# Mutating a nanobody against a PriB/PriC domain protein

The target was a primosomal replication protein PriB/PriC domain protein from Gammaproteobacteria.

Target sequence: MRLDQIQQMIDKYVEAELAVLEGKSITFNGRNVTRENLAEIRKGREYWEERLSKVQRQQAHQNASGRFKLVRF

Starting nanobody, numbered sequentially along the chain: DVQLVESGGGVVQPGGSLRLSCVASGYSVSRLVMGWYRQAPGKEREKVAHILPSGNTGYADSAKGRFTISRDESKNTVYLQMNSLRPEDTAAYYCRAADLYREPLYWGQGTLVTVSS

The structures and binding effects described here, however plausible, were computed and not measured.

## E to V at position 103

With E to V at position 103, in CDR3, the predicted interface was about as good as that of the starting design, which remained the working design. The glutamate had rested against target L21 and formed a salt bridge with target R35, whereas valine found no lasting partner. That exposed ion pair was apparently worth little.

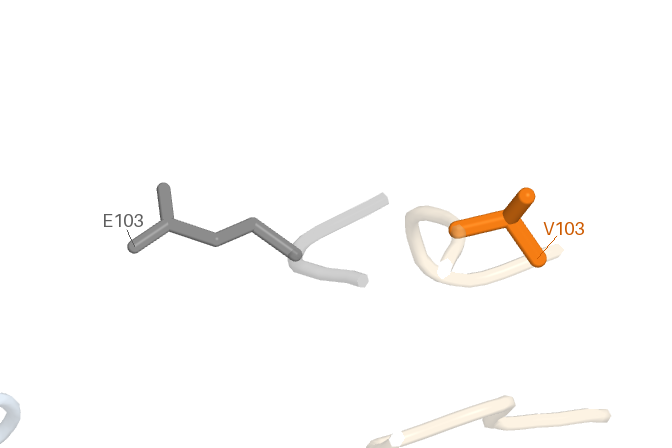
The E to V mutation at position 103, with no target residue near enough to draw; close-ups show old side chains in gray, new ones in orange and target residues in blue. Here and below, any dashes link polar atoms that lie close in one sampled model; some don't hold up in repeat predictions, and the text doesn't count them.

## P to R at position 104

For P to R at position 104, predicted affinity rose sharply, and this candidate became the working design. The proline had made no stable contact, and arginine only grazed target L21. Nearby, however, binder R96, E103 and L105 gained packing against target L18, L38 and L21, respectively, while Y101 lost its hydrogen bond to target E49. Removing proline's backbone constraint may have let CDR3 settle onto those leucines.

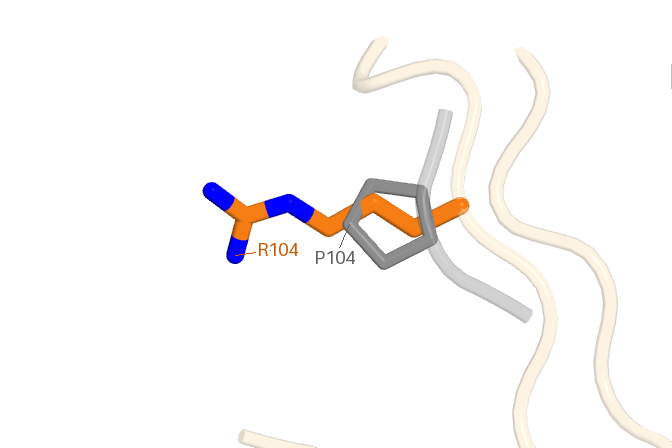
The P to R mutation at position 104, with no target residue within drawing range.

## Y to D at position 101

Carrying Y to D at position 101, the binder was predicted to attach more firmly, and the mutation was kept. This CDR3 tyrosine had been left without a regular partner, while aspartate formed a salt bridge with target R42. The pose shifted too, pairing binder K47 with target E15 and bringing binder H50 and L52 onto target V14. An acid plausibly suited this arginine-rich stretch of the target.

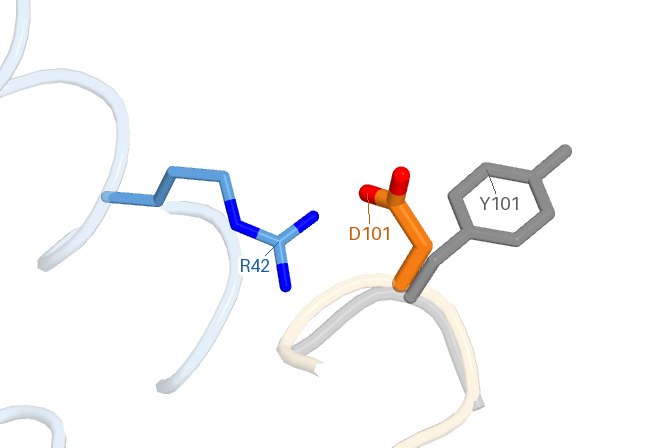
The Y to D mutation at position 101, shown with target R42.

## L to M at position 52

The interface modelled for L to M at position 52, in CDR2, was poorer than the working design's. Methionine lay against target V14 as leucine had, but binder K47, S54 and N56 lost contacts with target E15, E49 and I10, respectively. The longer, more flexible side chain may have seated the loop less well.

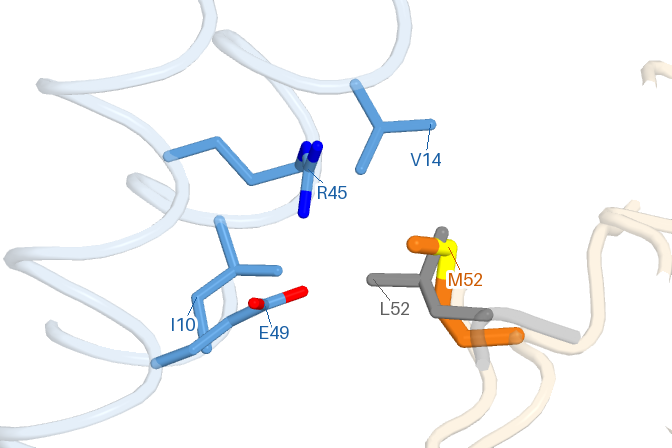
The L to M mutation at position 52, with target I10, V14, R45 and E49.

## S to P at position 54

With S to P at position 54, predicted affinity fell steeply. Serine had hydrogen-bonded to target E49, whereas proline held on to nothing. The binder moved, and its N56 lost both a hydrogen bond to target Q7 and packing on I10. Proline removes the hydroxyl and the backbone NH while restricting the chain, so it probably distorted this CDR2 turn.

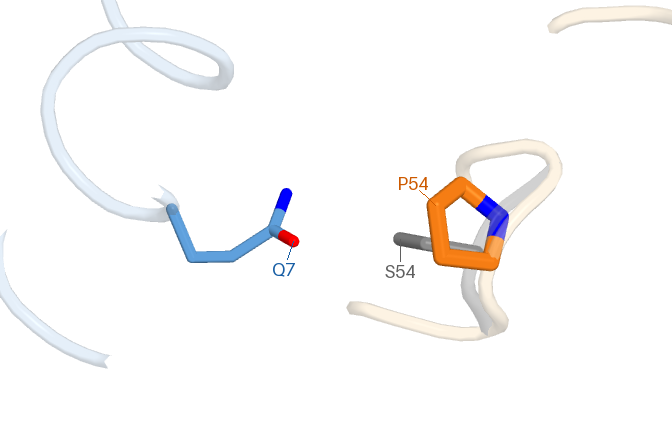
The S to P mutation at position 54, beside target Q7.

## H to Q at position 50

Carrying H to Q at position 50, the binder was expected to hold about as firmly as before, and the working design stood. This CDR2 histidine had packed against target V14, while glutamine just brushed E15 and L18. In a shifted pose, binder K47 lost its salt bridge to target E15, but Y37 gained a hydrogen bond to target E22. The exchanges seemed to cancel.

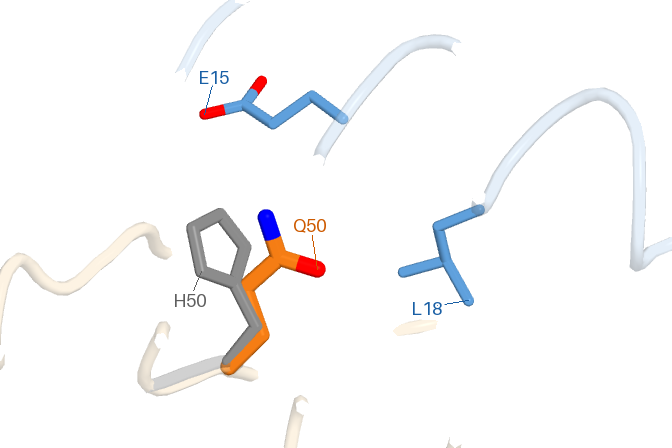
The H to Q mutation at position 50, with target E15 and L18.

## H to W at position 50

For H to W at position 50, the predicted interface was worse than the working design's. Tryptophan gave up histidine's packing on target V14 and scarcely reached E15. Binder K47, S54 and N56 lost contacts, although Y37 and E103 gained some. Since glutamine had been tolerated with several of the same losses, the indole may simply have been too bulky.

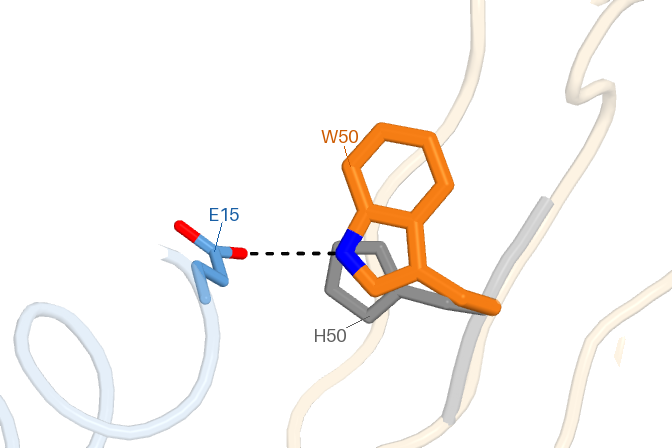
The H to W mutation at position 50, next to target E15.

## N to T at position 56

With N to T at position 56, in CDR2, computed affinity dropped. Asparagine had hydrogen-bonded to target Q7 and leaned on I10, and threonine replaced both contacts with a hydrogen bond to D11. The pose changed, separating binder K47 from target E15 and H50 from target V14. The short, branched side chain apparently could not hold the loop in the same place.

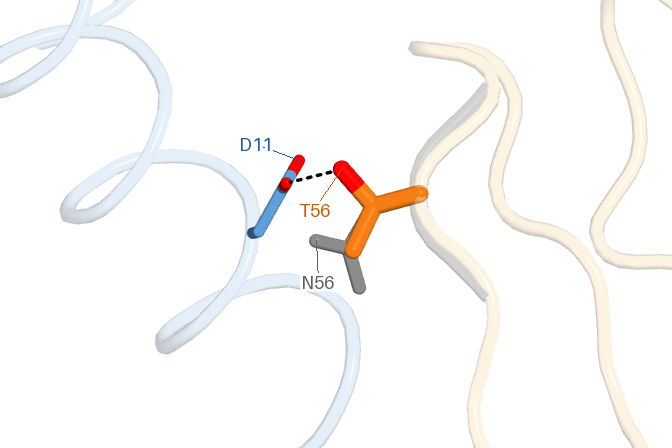
The N to T mutation at position 56, with target D11.

## N to Y at position 56

Carrying N to Y at position 56, the binder was predicted to attach less firmly. Tyrosine reached further than asparagine, packing against target Q7, I10, D11 and the target's own L52, and hydrogen-bonding to D11 and the Q7 backbone. Binder T57 lost its backbone hydrogen bond to target Q7, but the contacts did not clearly explain the decline.

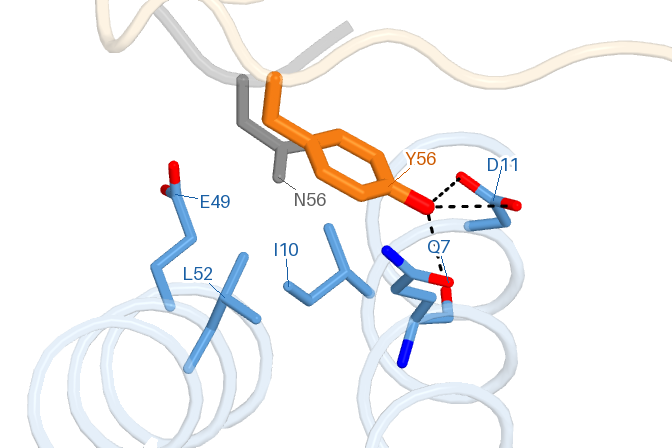
The N to Y mutation at position 56, among target Q7, I10, D11, E49 and L52.

## L to D at position 100

The interface predicted for L to D at position 100, in CDR3, roughly matched the working design's, so leucine stayed. Its backbone had hydrogen-bonded to target R42. Aspartate packed against target E17 and R42 and formed a salt bridge with R45, but sat close to E17's like charge. Binder E103 also let go of target L21 and R35. Attraction and repulsion may have balanced.

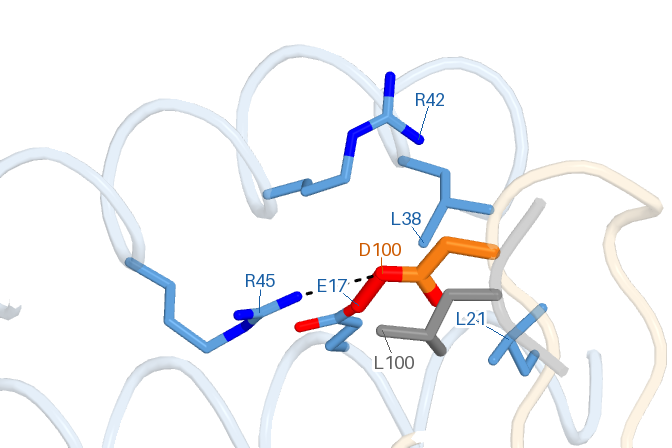
The L to D mutation at position 100, with target E17, L21, L38, R42 and R45.

## A to W at position 98

For A to W at position 98, predicted affinity declined. This CDR3 alanine had only skimmed target L18 and L21, whereas tryptophan packed against both and against E17. However, binder D101 lost its salt bridge to target R42. The large ring probably displaced the loop at a cost that the extra packing did not repay.

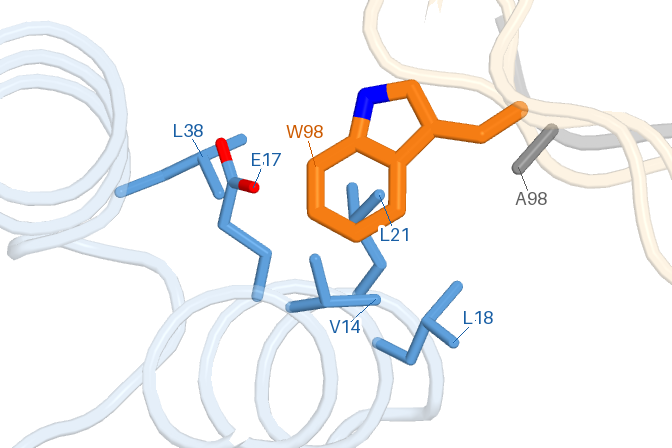
The A to W mutation at position 98, with target V14, E17, L18, L21 and L38.

## T to V at position 57

Carrying T to V at position 57, the binder was expected to attach with much the same firmness, and the mutation was not kept. Both residues hydrogen-bonded to target Q7 through the backbone, and binder K47 added some packing on target E15. A main-chain contact would explain why the hydroxyl was dispensable at this CDR2 position.

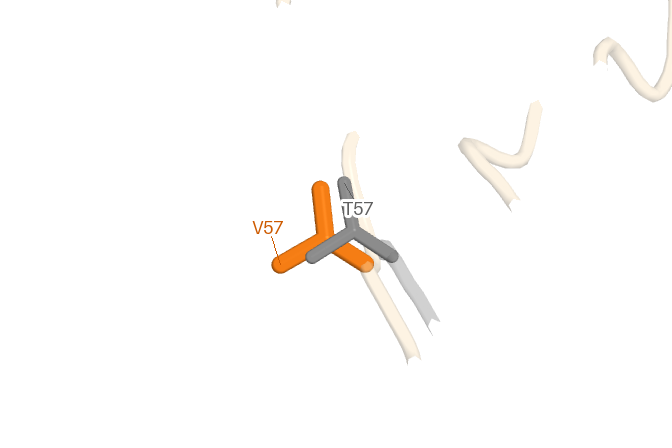
The T to V mutation at position 57, with no target residue close enough to show.

## G to Y at position 58

With G to Y at position 58, in CDR2, the predicted interface improved, and this candidate became the working design. Glycine had grazed target D11, and tyrosine did no more with E15, but the pose shifted. Framework residue K47 switched its salt bridge from target E15 to E22, which binder Y37 also hydrogen-bonded. Binder H50 left target V14 to bond with E15, and S54 released target E49. The benefit was probably indirect, arising from this rearrangement.

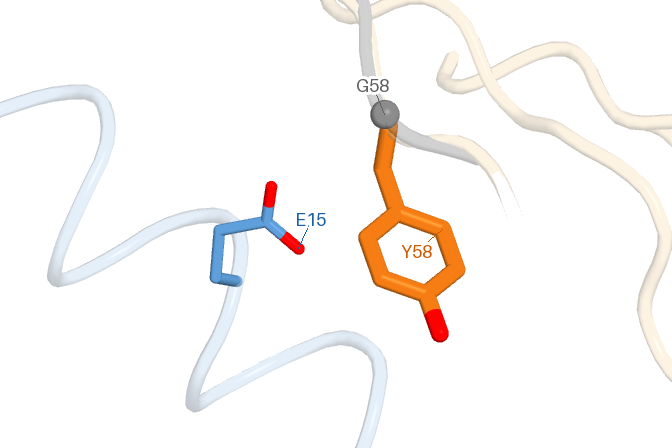
The G to Y mutation at position 58, near target E15.

## R to N at position 104

For R to N at position 104, predicted affinity stayed about level, and arginine was retained. Both side chains made only glancing contact with target L21. This suggested that the earlier gain here owed more to removing proline than to arginine's charge or length.

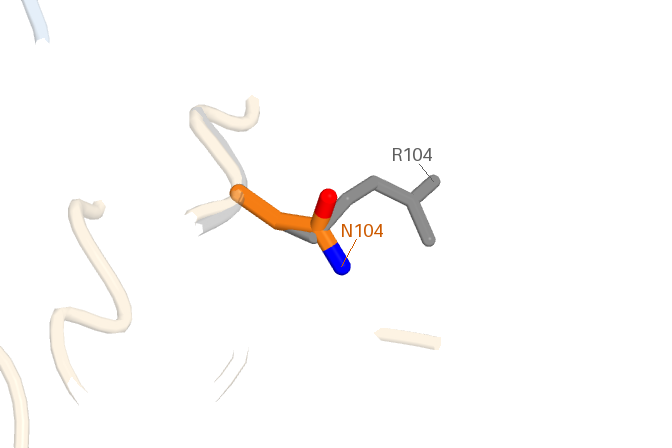
The R to N mutation at position 104, with no target residue near enough to appear.

## L to A at position 100

Carrying L to A at position 100, the binder was predicted to hold far less firmly. In the current pose, leucine had packed against target V14 and E17, while alanine ended up against L38 and R42. The binder slid, losing the Y37 and K47 links to target E22 and the H50 bond to target E15. Leucine probably anchored this pose. Aspartate, tolerated in the earlier one, had offered a compensating salt bridge that alanine could not.

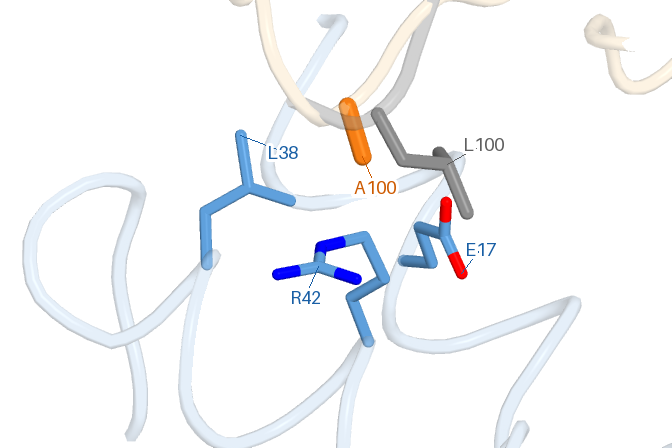
The L to A mutation at position 100, with target E17, L38 and R42.

## H to N at position 50

The interface modelled for H to N at position 50 fell short of the working design's. Histidine had hydrogen-bonded to target E15 and packed against L18, and asparagine hardly reached either. Binder K47 swung back from target E22 to E15. Asparagine was perhaps too short, although the longer glutamine had been tolerated in a different pose, which limited the comparison.

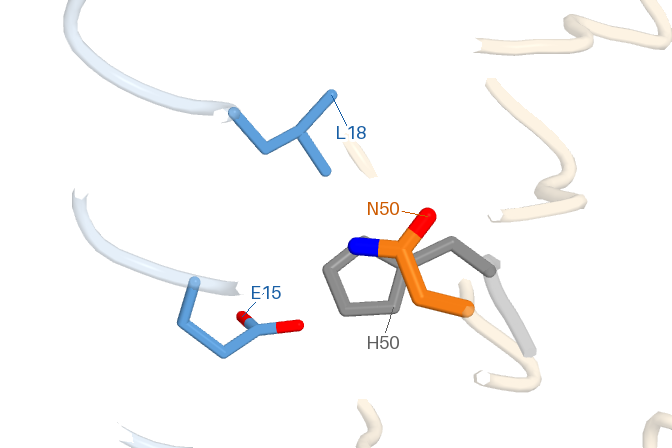
The H to N mutation at position 50, with target E15 and L18.

## L to N at position 52

With L to N at position 52, computed affinity fell. Leucine had covered target D11, V14 and E15. Asparagine hydrogen-bonded to the two acids but left V14, and binder K47 lost its salt bridge to target E22. Taken with the methionine result, this suggested that the site rewarded leucine's shape as well as its hydrophobicity.

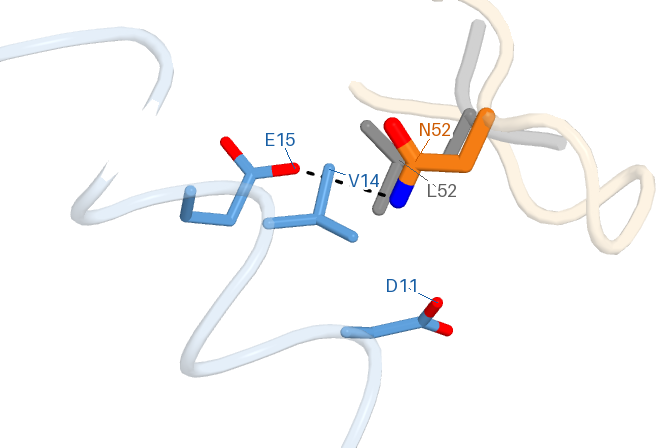
The L to N mutation at position 52, with target D11, V14 and E15.

## S to T at position 28

Carrying S to T at position 28, the binder was expected to attach about as firmly as before, and the working design was unchanged. Neither residue made lasting contact with the target, so an extra methyl in this part of CDR1 presumably had nothing to act on.

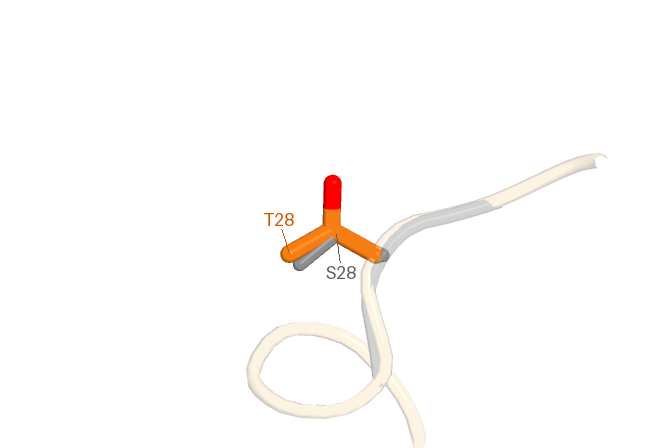
The S to T mutation at position 28, with no target residue in range.

## The final design and what the target wanted

The best design combined G to Y at position 58, Y to D at position 101 and P to R at position 104. Its interface was modelled with confidence, and it was predicted to bind far better than the starting nanobody.

Final sequence: DVQLVESGGGVVQPGGSLRLSCVASGYSVSRLVMGWYRQAPGKEREKVAHILPSGNTYYADSAKGRFTISRDESKNTVYLQMNSLRPEDTAAYYCRAADLDRERLYWGQGTLVTVSS

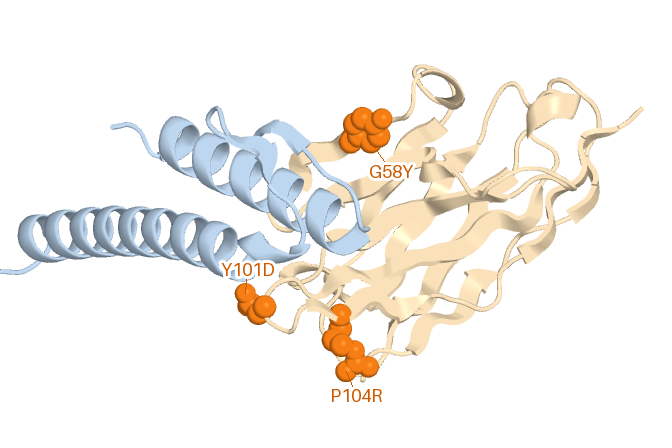
The final complex, with the target in pale blue, the binder in pale orange and the side chains that differ from the start as orange spheres.

The predictions favored a binder that covered the hydrophobic patch on the target's helices and matched the charges around it. Binder leucines 52 and 100 lay on target V14, H50 on target L18, and L105 on target L21. The target's acidic side took hydrogen-bond donors and bases: binder S54 and N56 at D11, H50 at E15, and Y37, K47 and R96 at E22. Its arginines took acids, with binder D101 finally pairing with R45, despite the nearby target E46, and E103 with R42. Of those two, only the acid at 101 was shown to improve the prediction. Tyrosine at 58 and a non-proline residue at 104 seemed to help by changing how the rest of the binder sat.

The predictions disfavored proline at 54 or 104, tryptophan at 50 or 98, alanine at 100, asparagine at 50, and both replacements tried at each of 52 and 56. A side chain that made more contacts of its own could still weaken predicted binding, apparently when it cost its neighbors theirs.